# A helical minibinder against a cupin barrel

The starting design is a 76-residue minibinder that lays two helices against a Cupin 2 conserved barrel domain protein from Halobacteria. Every structure and binding effect described here is computed, not measured.

Target sequence: MPDVTSLETLEEAPHAEVFEERTPRTVRLQLDADDRVPKHRHPESNVVIHLIDGAVDLTLGEEVFGLEPGDVVRFDGDQDVSPYAVEDSTALVVFAPKTDA

Starting binder: SAASRRAFLRAYIQYLYDLFKRLAKAYRARLEREGGEGAERALRELEARKSAAWEAELNDDSAEMERLVAIQRRLN

Modelled complex:
Amino acid sequence: MPDVTSLETLEEAPHAEVFEERTPRTVRLQLDADDRVPKHRHPESNVVIHLIDGAVDLTLGEEVFGLEPGDVVRFDGDQDVSPYAVEDSTALVVFAPKTDA
Amino acid sequence: SAASRRAFLRAYIQYLYDLFKRLAKAYRARLEREGGEGAERALRELEARKSAAWEAELNDDSAEMERLVAIQRRLN
Repeated sequence: MPDVTSLETLEEAPHAEVFEERTPRTVRLQLDADDRVPKHRHPESNVVIHLIDGAVDLTLGEEVFGLEPGDVVRFDGDQDVSPYAVEDSTALVVFAPKTDA
Repeated sequence: SAASRRAFLRAYIQYLYDLFKRLAKAYRARLEREGGEGAERALRELEARKSAAWEAELNDDSAEMERLVAIQRRLN
């Protein structure tokens, strides 16, 4: 049977684990408006972010990308990542382990 | 139990993240109104502590969460 989680039932913030399964790891990201997330990296993963609600300016390296609801972005986690929440924002984040194949 | 300890650490770190975020916002607003070297230093320190809390929680790093909690308890 598949695992099914309703994101709105999760209570933790800023990160809530969506599934117990971590291959891939799935996290709900909840940010308050004006939350400035410091630079960080996910060197062993490719990262997918789906913005569900709100508005996020995502800094990757030295470039900034504005995300709107419905946007999906995929990037290599081995770079500086810094989200900024323009509004109260909800996103789904998937950490996909890198492969050499 | 180990499960109860992990739940406690995560909850405490989530509280600390919110606390440092709110304090940093207050100090940033003060800097914009008045400037001041004290406010600049306090903001840098709060941002560093906010960053540490973010990463410890995201990485589910129990040892780092223990370290951050221990530091905060000494300050309280």

On binder helix 2, W54 nestles among target P14, H15, L29, L31, V37 and H40, while L58, a turn later, meets target H15, H42 and F95. On helix 1, R10 and K21 form salt bridges with target E12 and D32, respectively. Each variant carries mutations in the binder and is compared with its parent, the best design so far, called the reference.

## 1. D18→A/K25→I/L58→Y

Binder D18 lies near the like-charged target D32, and K25 grazes target D34. L58 rests against target H15, H42 and F95.

The variant is predicted to bind far worse, with no reliable placement on the target. Burying a tyrosine hydroxyl may be costly, but the other mutations could also be responsible.

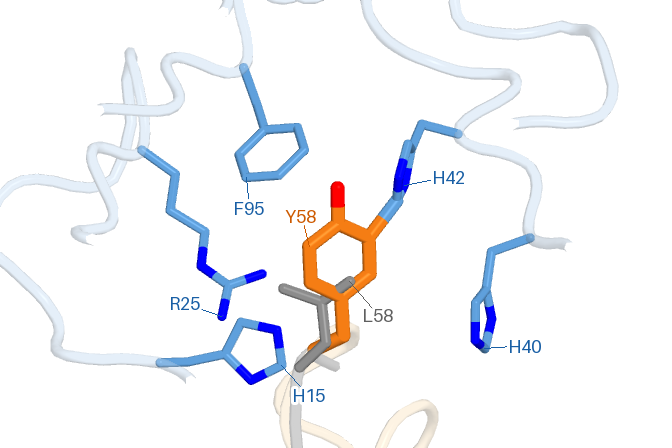
L58→Y beside target H15, H42 and F95, with the old side chain gray, the new one orange and target residues blue. The close-ups each come from a single predicted structure, whose polar contacts are dashed; only those that persist from model to model count as bonds in the text.

## 2. D18→N/K25→R/E57→N

Binder D18 and K25 again change, now with E57, which touches target P14 and hydrogen-bonds to target H15.

Predicted affinity decreases sharply, and the binding mode is uncertain. Asparagine is shorter than glutamate and may fall short of target H15.

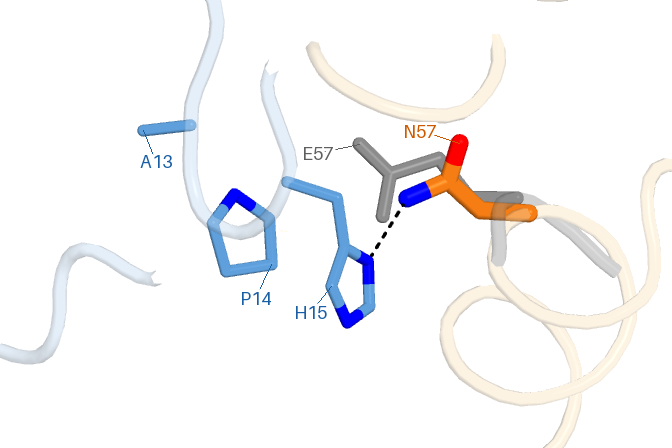
E57→N with target A13, P14 and H15.

## 3. Y17→I/R28→E/W54→Y

Binder Y17 contacts target P14 and hydrogen-bonds to target D35, while R28 sits near the positive target R36. W54 fills the space between target P14 and H40.

This variant comes out far behind in the prediction and has no dependable pose. Smaller side chains at 17 and 54 plausibly lose more packing than any relief of charge repulsion repays.

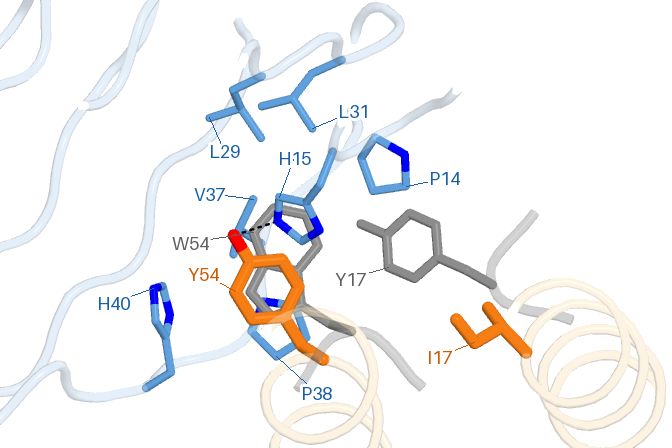
W54→Y/Y17→I with target P14, H15, V37 and H40.

## 4. K50→E/S51→E/L58→F

Binder K50 pairs with target D35 and hydrogen-bonds to the backbone of target R36. S51 touches target P38, and L58 meets target H15, H42 and F95.

Predicted affinity increases, and this variant becomes the reference. E50 rests on target P38 and E51 on target K39. F58 keeps leucine's contacts, including a backbone hydrogen bond to target R25, and now also packs against that arginine.

On helix 1, R6 gains a salt bridge to target E20, while Y17 releases target D35. A flat phenyl ring probably suits the histidine, arginine and phenylalanine surfaces around position 58, though the gain belongs to the mutations jointly.

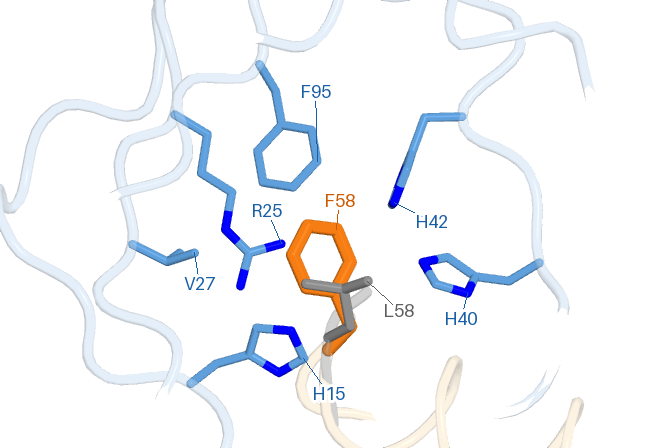
L58→F with target H15, R25, H42 and F95.

## 5. E50→A/F58→V

Binder E50 leans on target P38, and F58 spans target H15, R25, H42 and F95.

The pair is expected to hurt badly. A50 only brushes the proline, and V58 keeps the histidines and the backbone hydrogen bond but loses packing with target R25 and F95. Valine seems too short for this site.

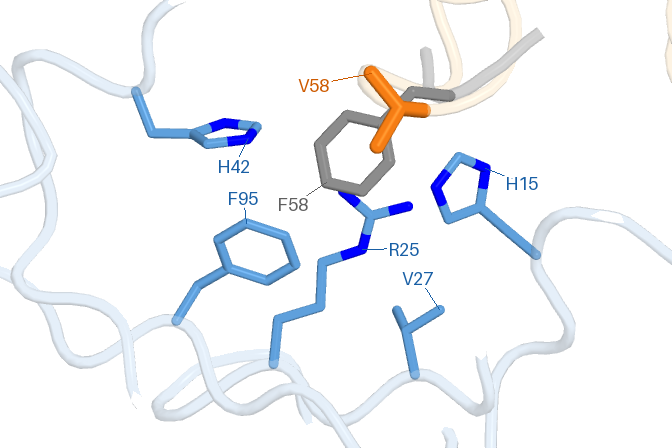
F58→V with target H15, R25, H42 and F95.

## 6. E50→L/E57→Y/F58→T

Binder E50 touches target P38, E57 hydrogen-bonds to target H15, and F58 reaches target F95.

The variant is predicted to bind much worse, and its contacts cannot be assigned. Small, polar threonine is a likely liability in place of the ring, although its effect is not isolated.

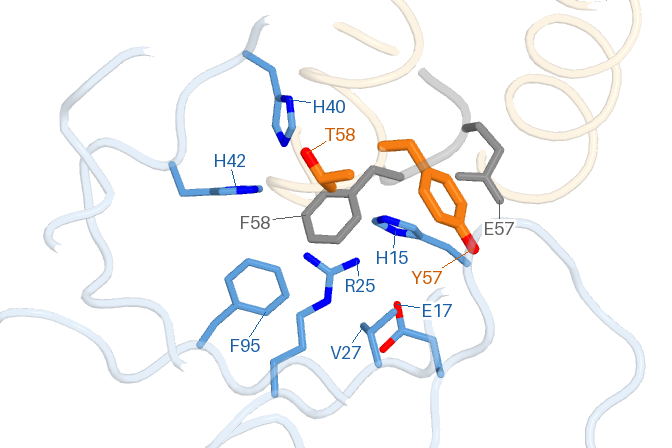
F58→T/E57→Y with target H15, R25, H42 and F95.

## 7. R6→W/K21→Q/N59→W

Binder R6 and K21 form salt bridges with target E20 and D35 in the reference. N59 skims target R25.

Predicted affinity decreases steeply, leaving no trustworthy pose. Neutral replacements cannot form either ion pair, and the bulky indoles may be hard to accommodate.

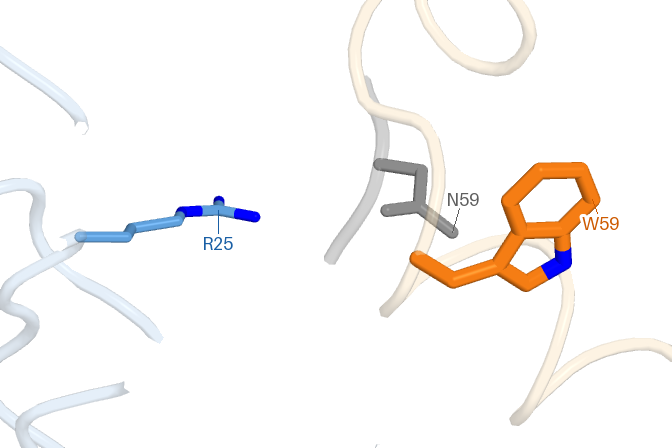
N59→W near target R25, with the variant overlaid on the earlier design's pose.

## 8. E50→K/E51→S/F58→G

Binder E50 and E51, which touch target P38 and K39, revert to their starting identities. F58 gives up the ring that lies against target H15, R25, H42 and F95.

The result is far behind in the prediction. K50 again hydrogen-bonds to the backbone of target R36, and S51 returns to target P38. G58 retains only the backbone bond to target R25, which apparently cannot replace side-chain packing. Glycine may also loosen the helix.

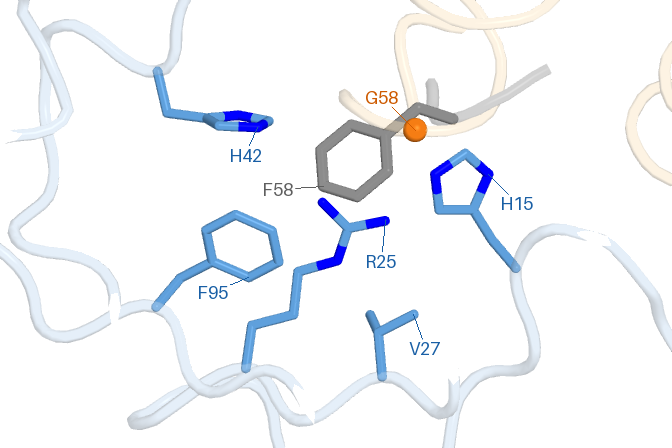
F58→G with target H15, R25, H42 and F95.

## 9. Q14→E/E51→I

Binder Q14 hydrogen-bonds to the target backbone at A13 and H15, and E51 lies along target K39.

These mutations are expected to hurt greatly, and no clear pose emerges. Glutamate lacks glutamine's hydrogen-bond donor and may repel target E12, while isoleucine offers the target lysine no opposite charge.

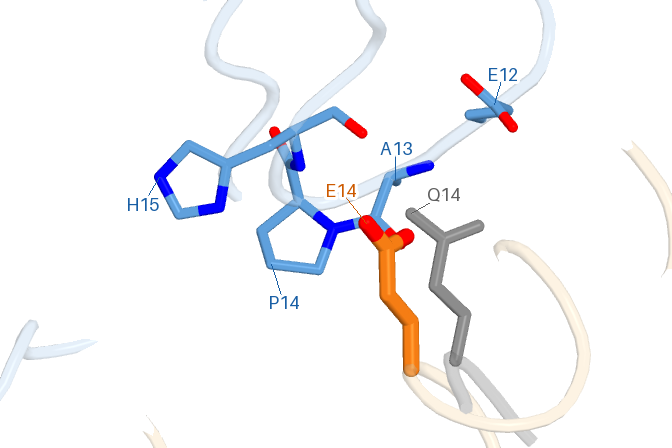
Q14→E near target E12, A13 and H15, superimposed on the earlier design's pose.

## 10. R6→E/E51→R/E55→V

Binder R6 pairs with target E20, E51 contacts target K39, and E55 just reaches target R41.

The variant is predicted to bind far worse, with its position unresolved. Both charge reversals could create repulsion, setting glutamate against glutamate and arginine against lysine.

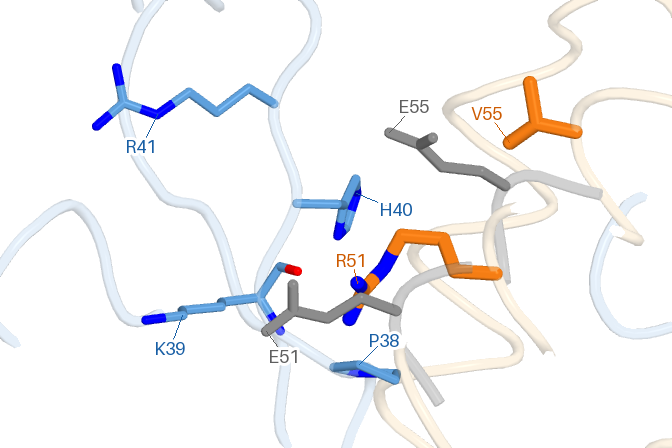
E51→R/E55→V near target P38, K39, H40 and R41, laid onto the earlier design's pose.

## 11. E34→R/D60→E

Binder E34, on helix 1, has no persistent target contact. D60, in the loop after helix 2, forms a salt bridge with target R22.

The pair comes out ahead in the prediction and is carried forward. E60 keeps the bridge while approaching the like-charged target E17, and R34 finds no lasting partner. These contacts do not explain the gain.

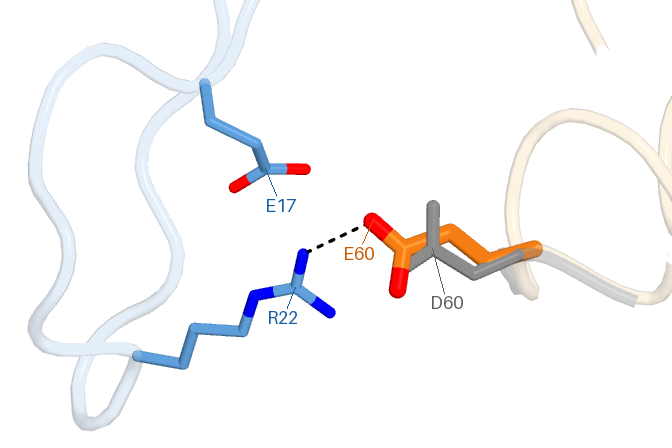
D60→E with target E17 and R22.

## 12. E51→K/E57→N/F58→G

Binder E51 touches target P38 and K39. E57 and F58 both contact target H15, with the ring extending to target F95.

A large decrease in predicted affinity follows, without a credible pose. Loss of the ring is a likely contributor, as in variant 8, and the new lysine may repel target K39.

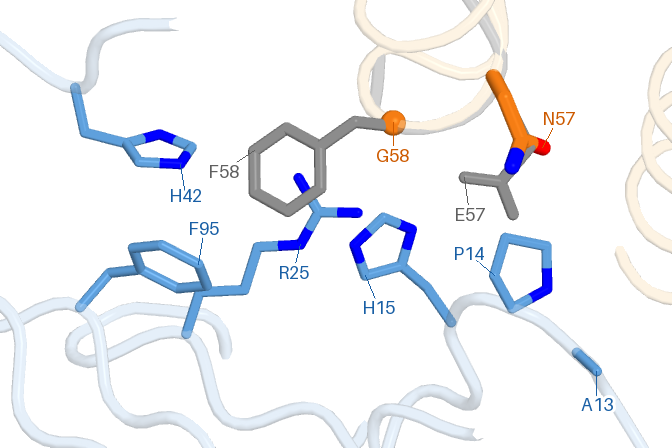
F58→G/E57→N near target P14, H15, H42 and F95, placed on the earlier design's pose.

## 13. E55→V/E57→Y

Binder E55 grazes target H40. E57 lies against target P14 and H15, hydrogen-bonding to the latter.

The variant is predicted to bind worse, so the reference stands. V55 remains marginal, while Y57 keeps the packing and hydrogen-bonds to the backbone of target H15. Binder R10 and Q14 lose packing on the target loop around E12 and A13, which may account for the decline.

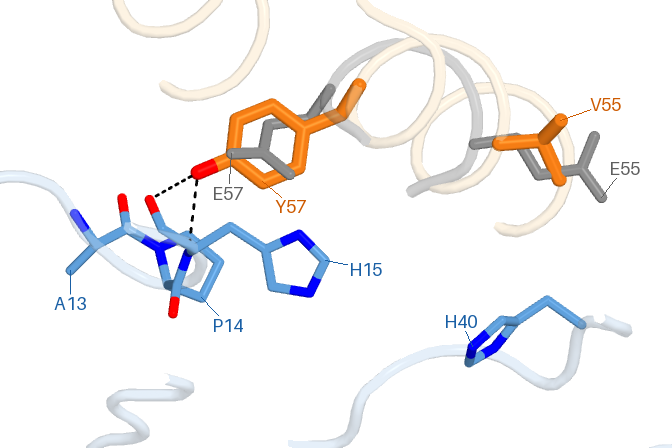
E57→Y/E55→V with target P14, H15 and H40.

## 14. R10→F/W54→F/F58→S

Binder R10 forms a salt bridge with target E12. W54 covers target P14, H15, L29, V37, P38 and H40, next to the site held by F58.

Predicted affinity decreases greatly, and the complex is poorly defined. Shrinking both large side chains while removing an ion pair probably leaves too little to hold the binder.

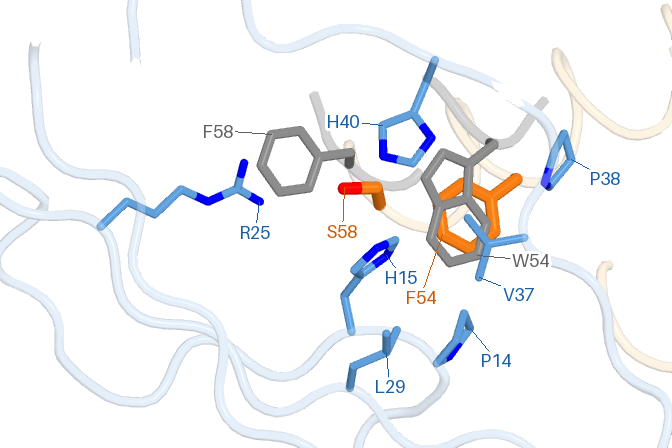
W54→F/F58→S with target P14, H15, R25, V37 and H40.

## 15. R10→P/W54→Y/F58→K

The same positions change: binder R10, paired with target E12, and W54 and F58, which share target H15.

This combination also falls far behind in the prediction, with no settled pose. Proline may distort helix 1, tyrosine covers less than tryptophan, and lysine would bring positive charge toward target R25.

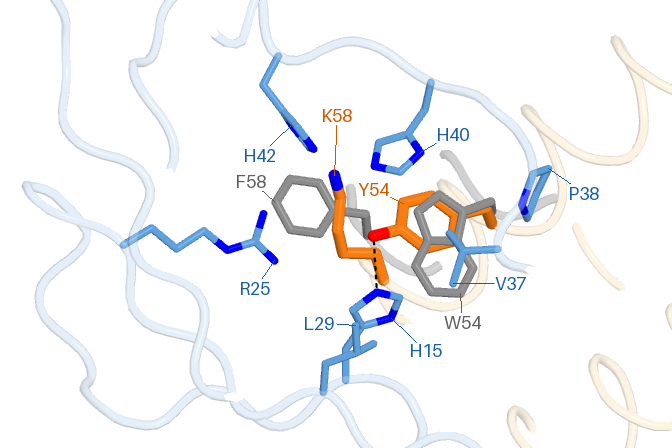
W54→Y/F58→K with target H15, R25, V37, H40 and H42.

## 16. A53→F/E55→V/E57→Y

Binder A53, on helix 2, makes no sustained target contact. E55 brushes target H40, and E57 engages target P14 and H15.

The variant is predicted to bind better and becomes the reference. V55 and Y57 make the same contacts as in variant 13, and F53 has no consistent target partner.

Only A53→F separates this variant from variant 13, so it accounts for the reversal in this background. Its target contacts do not show why; the ring might brace Y57 or alter how the binder's helices pack.

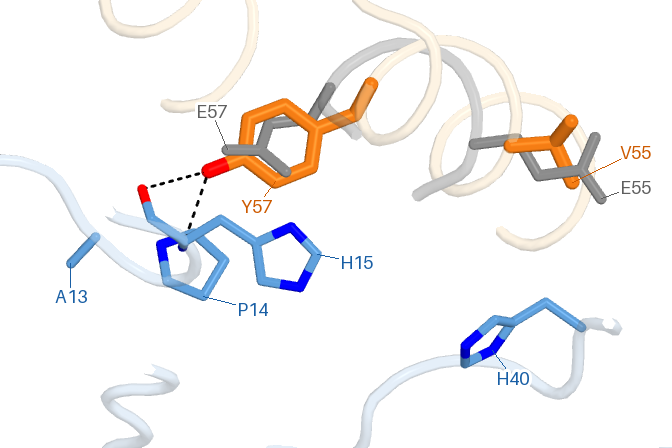
E57→Y/E55→V with target A13, P14, H15 and H40.

## The resulting interface

Variant 16 is the best overall and is predicted to bind far better than the start, with a confidently modelled interface. It carries E34→R/K50→E/S51→E/A53→F/E55→V/E57→Y/L58→F/D60→E.

Final binder: SAASRRAFLRAYIQYLYDLFKRLAKAYRARLERRGGEGAERALRELEAREEAFWVAYFNEDSAEMERLVAIQRRLN

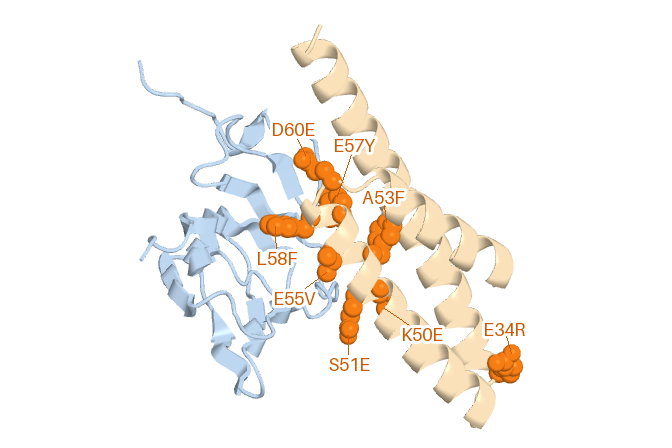
The final complex, with the target pale blue, the binder pale orange and side chains that differ from the start as orange spheres.

The predictions favor an aromatic face on binder helix 2, gathered around target H15. Tryptophan at 54 covers target P14, V37, P38 and H40, and phenylalanine at 58 reaches target R25, H42 and F95. Position 57 packs and hydrogen-bonds at target H15 as either glutamate or tyrosine, but tyrosine is favored only in the variant that also has F53.

Around this core, the favored design pairs binder R6 and R10 with target E20 and E12, and sets binder E51 and E60 beside target K39 and R22. Binder Q14 offers an amide to the target backbone, and Y17 rests on target P14.

The predictions disfavor variants that shrink W54, put small or polar residues (including tyrosine) at 58, or remove or reverse the charges at 6 and 10. Because those mutations always come with others, the cost of each remains an inference.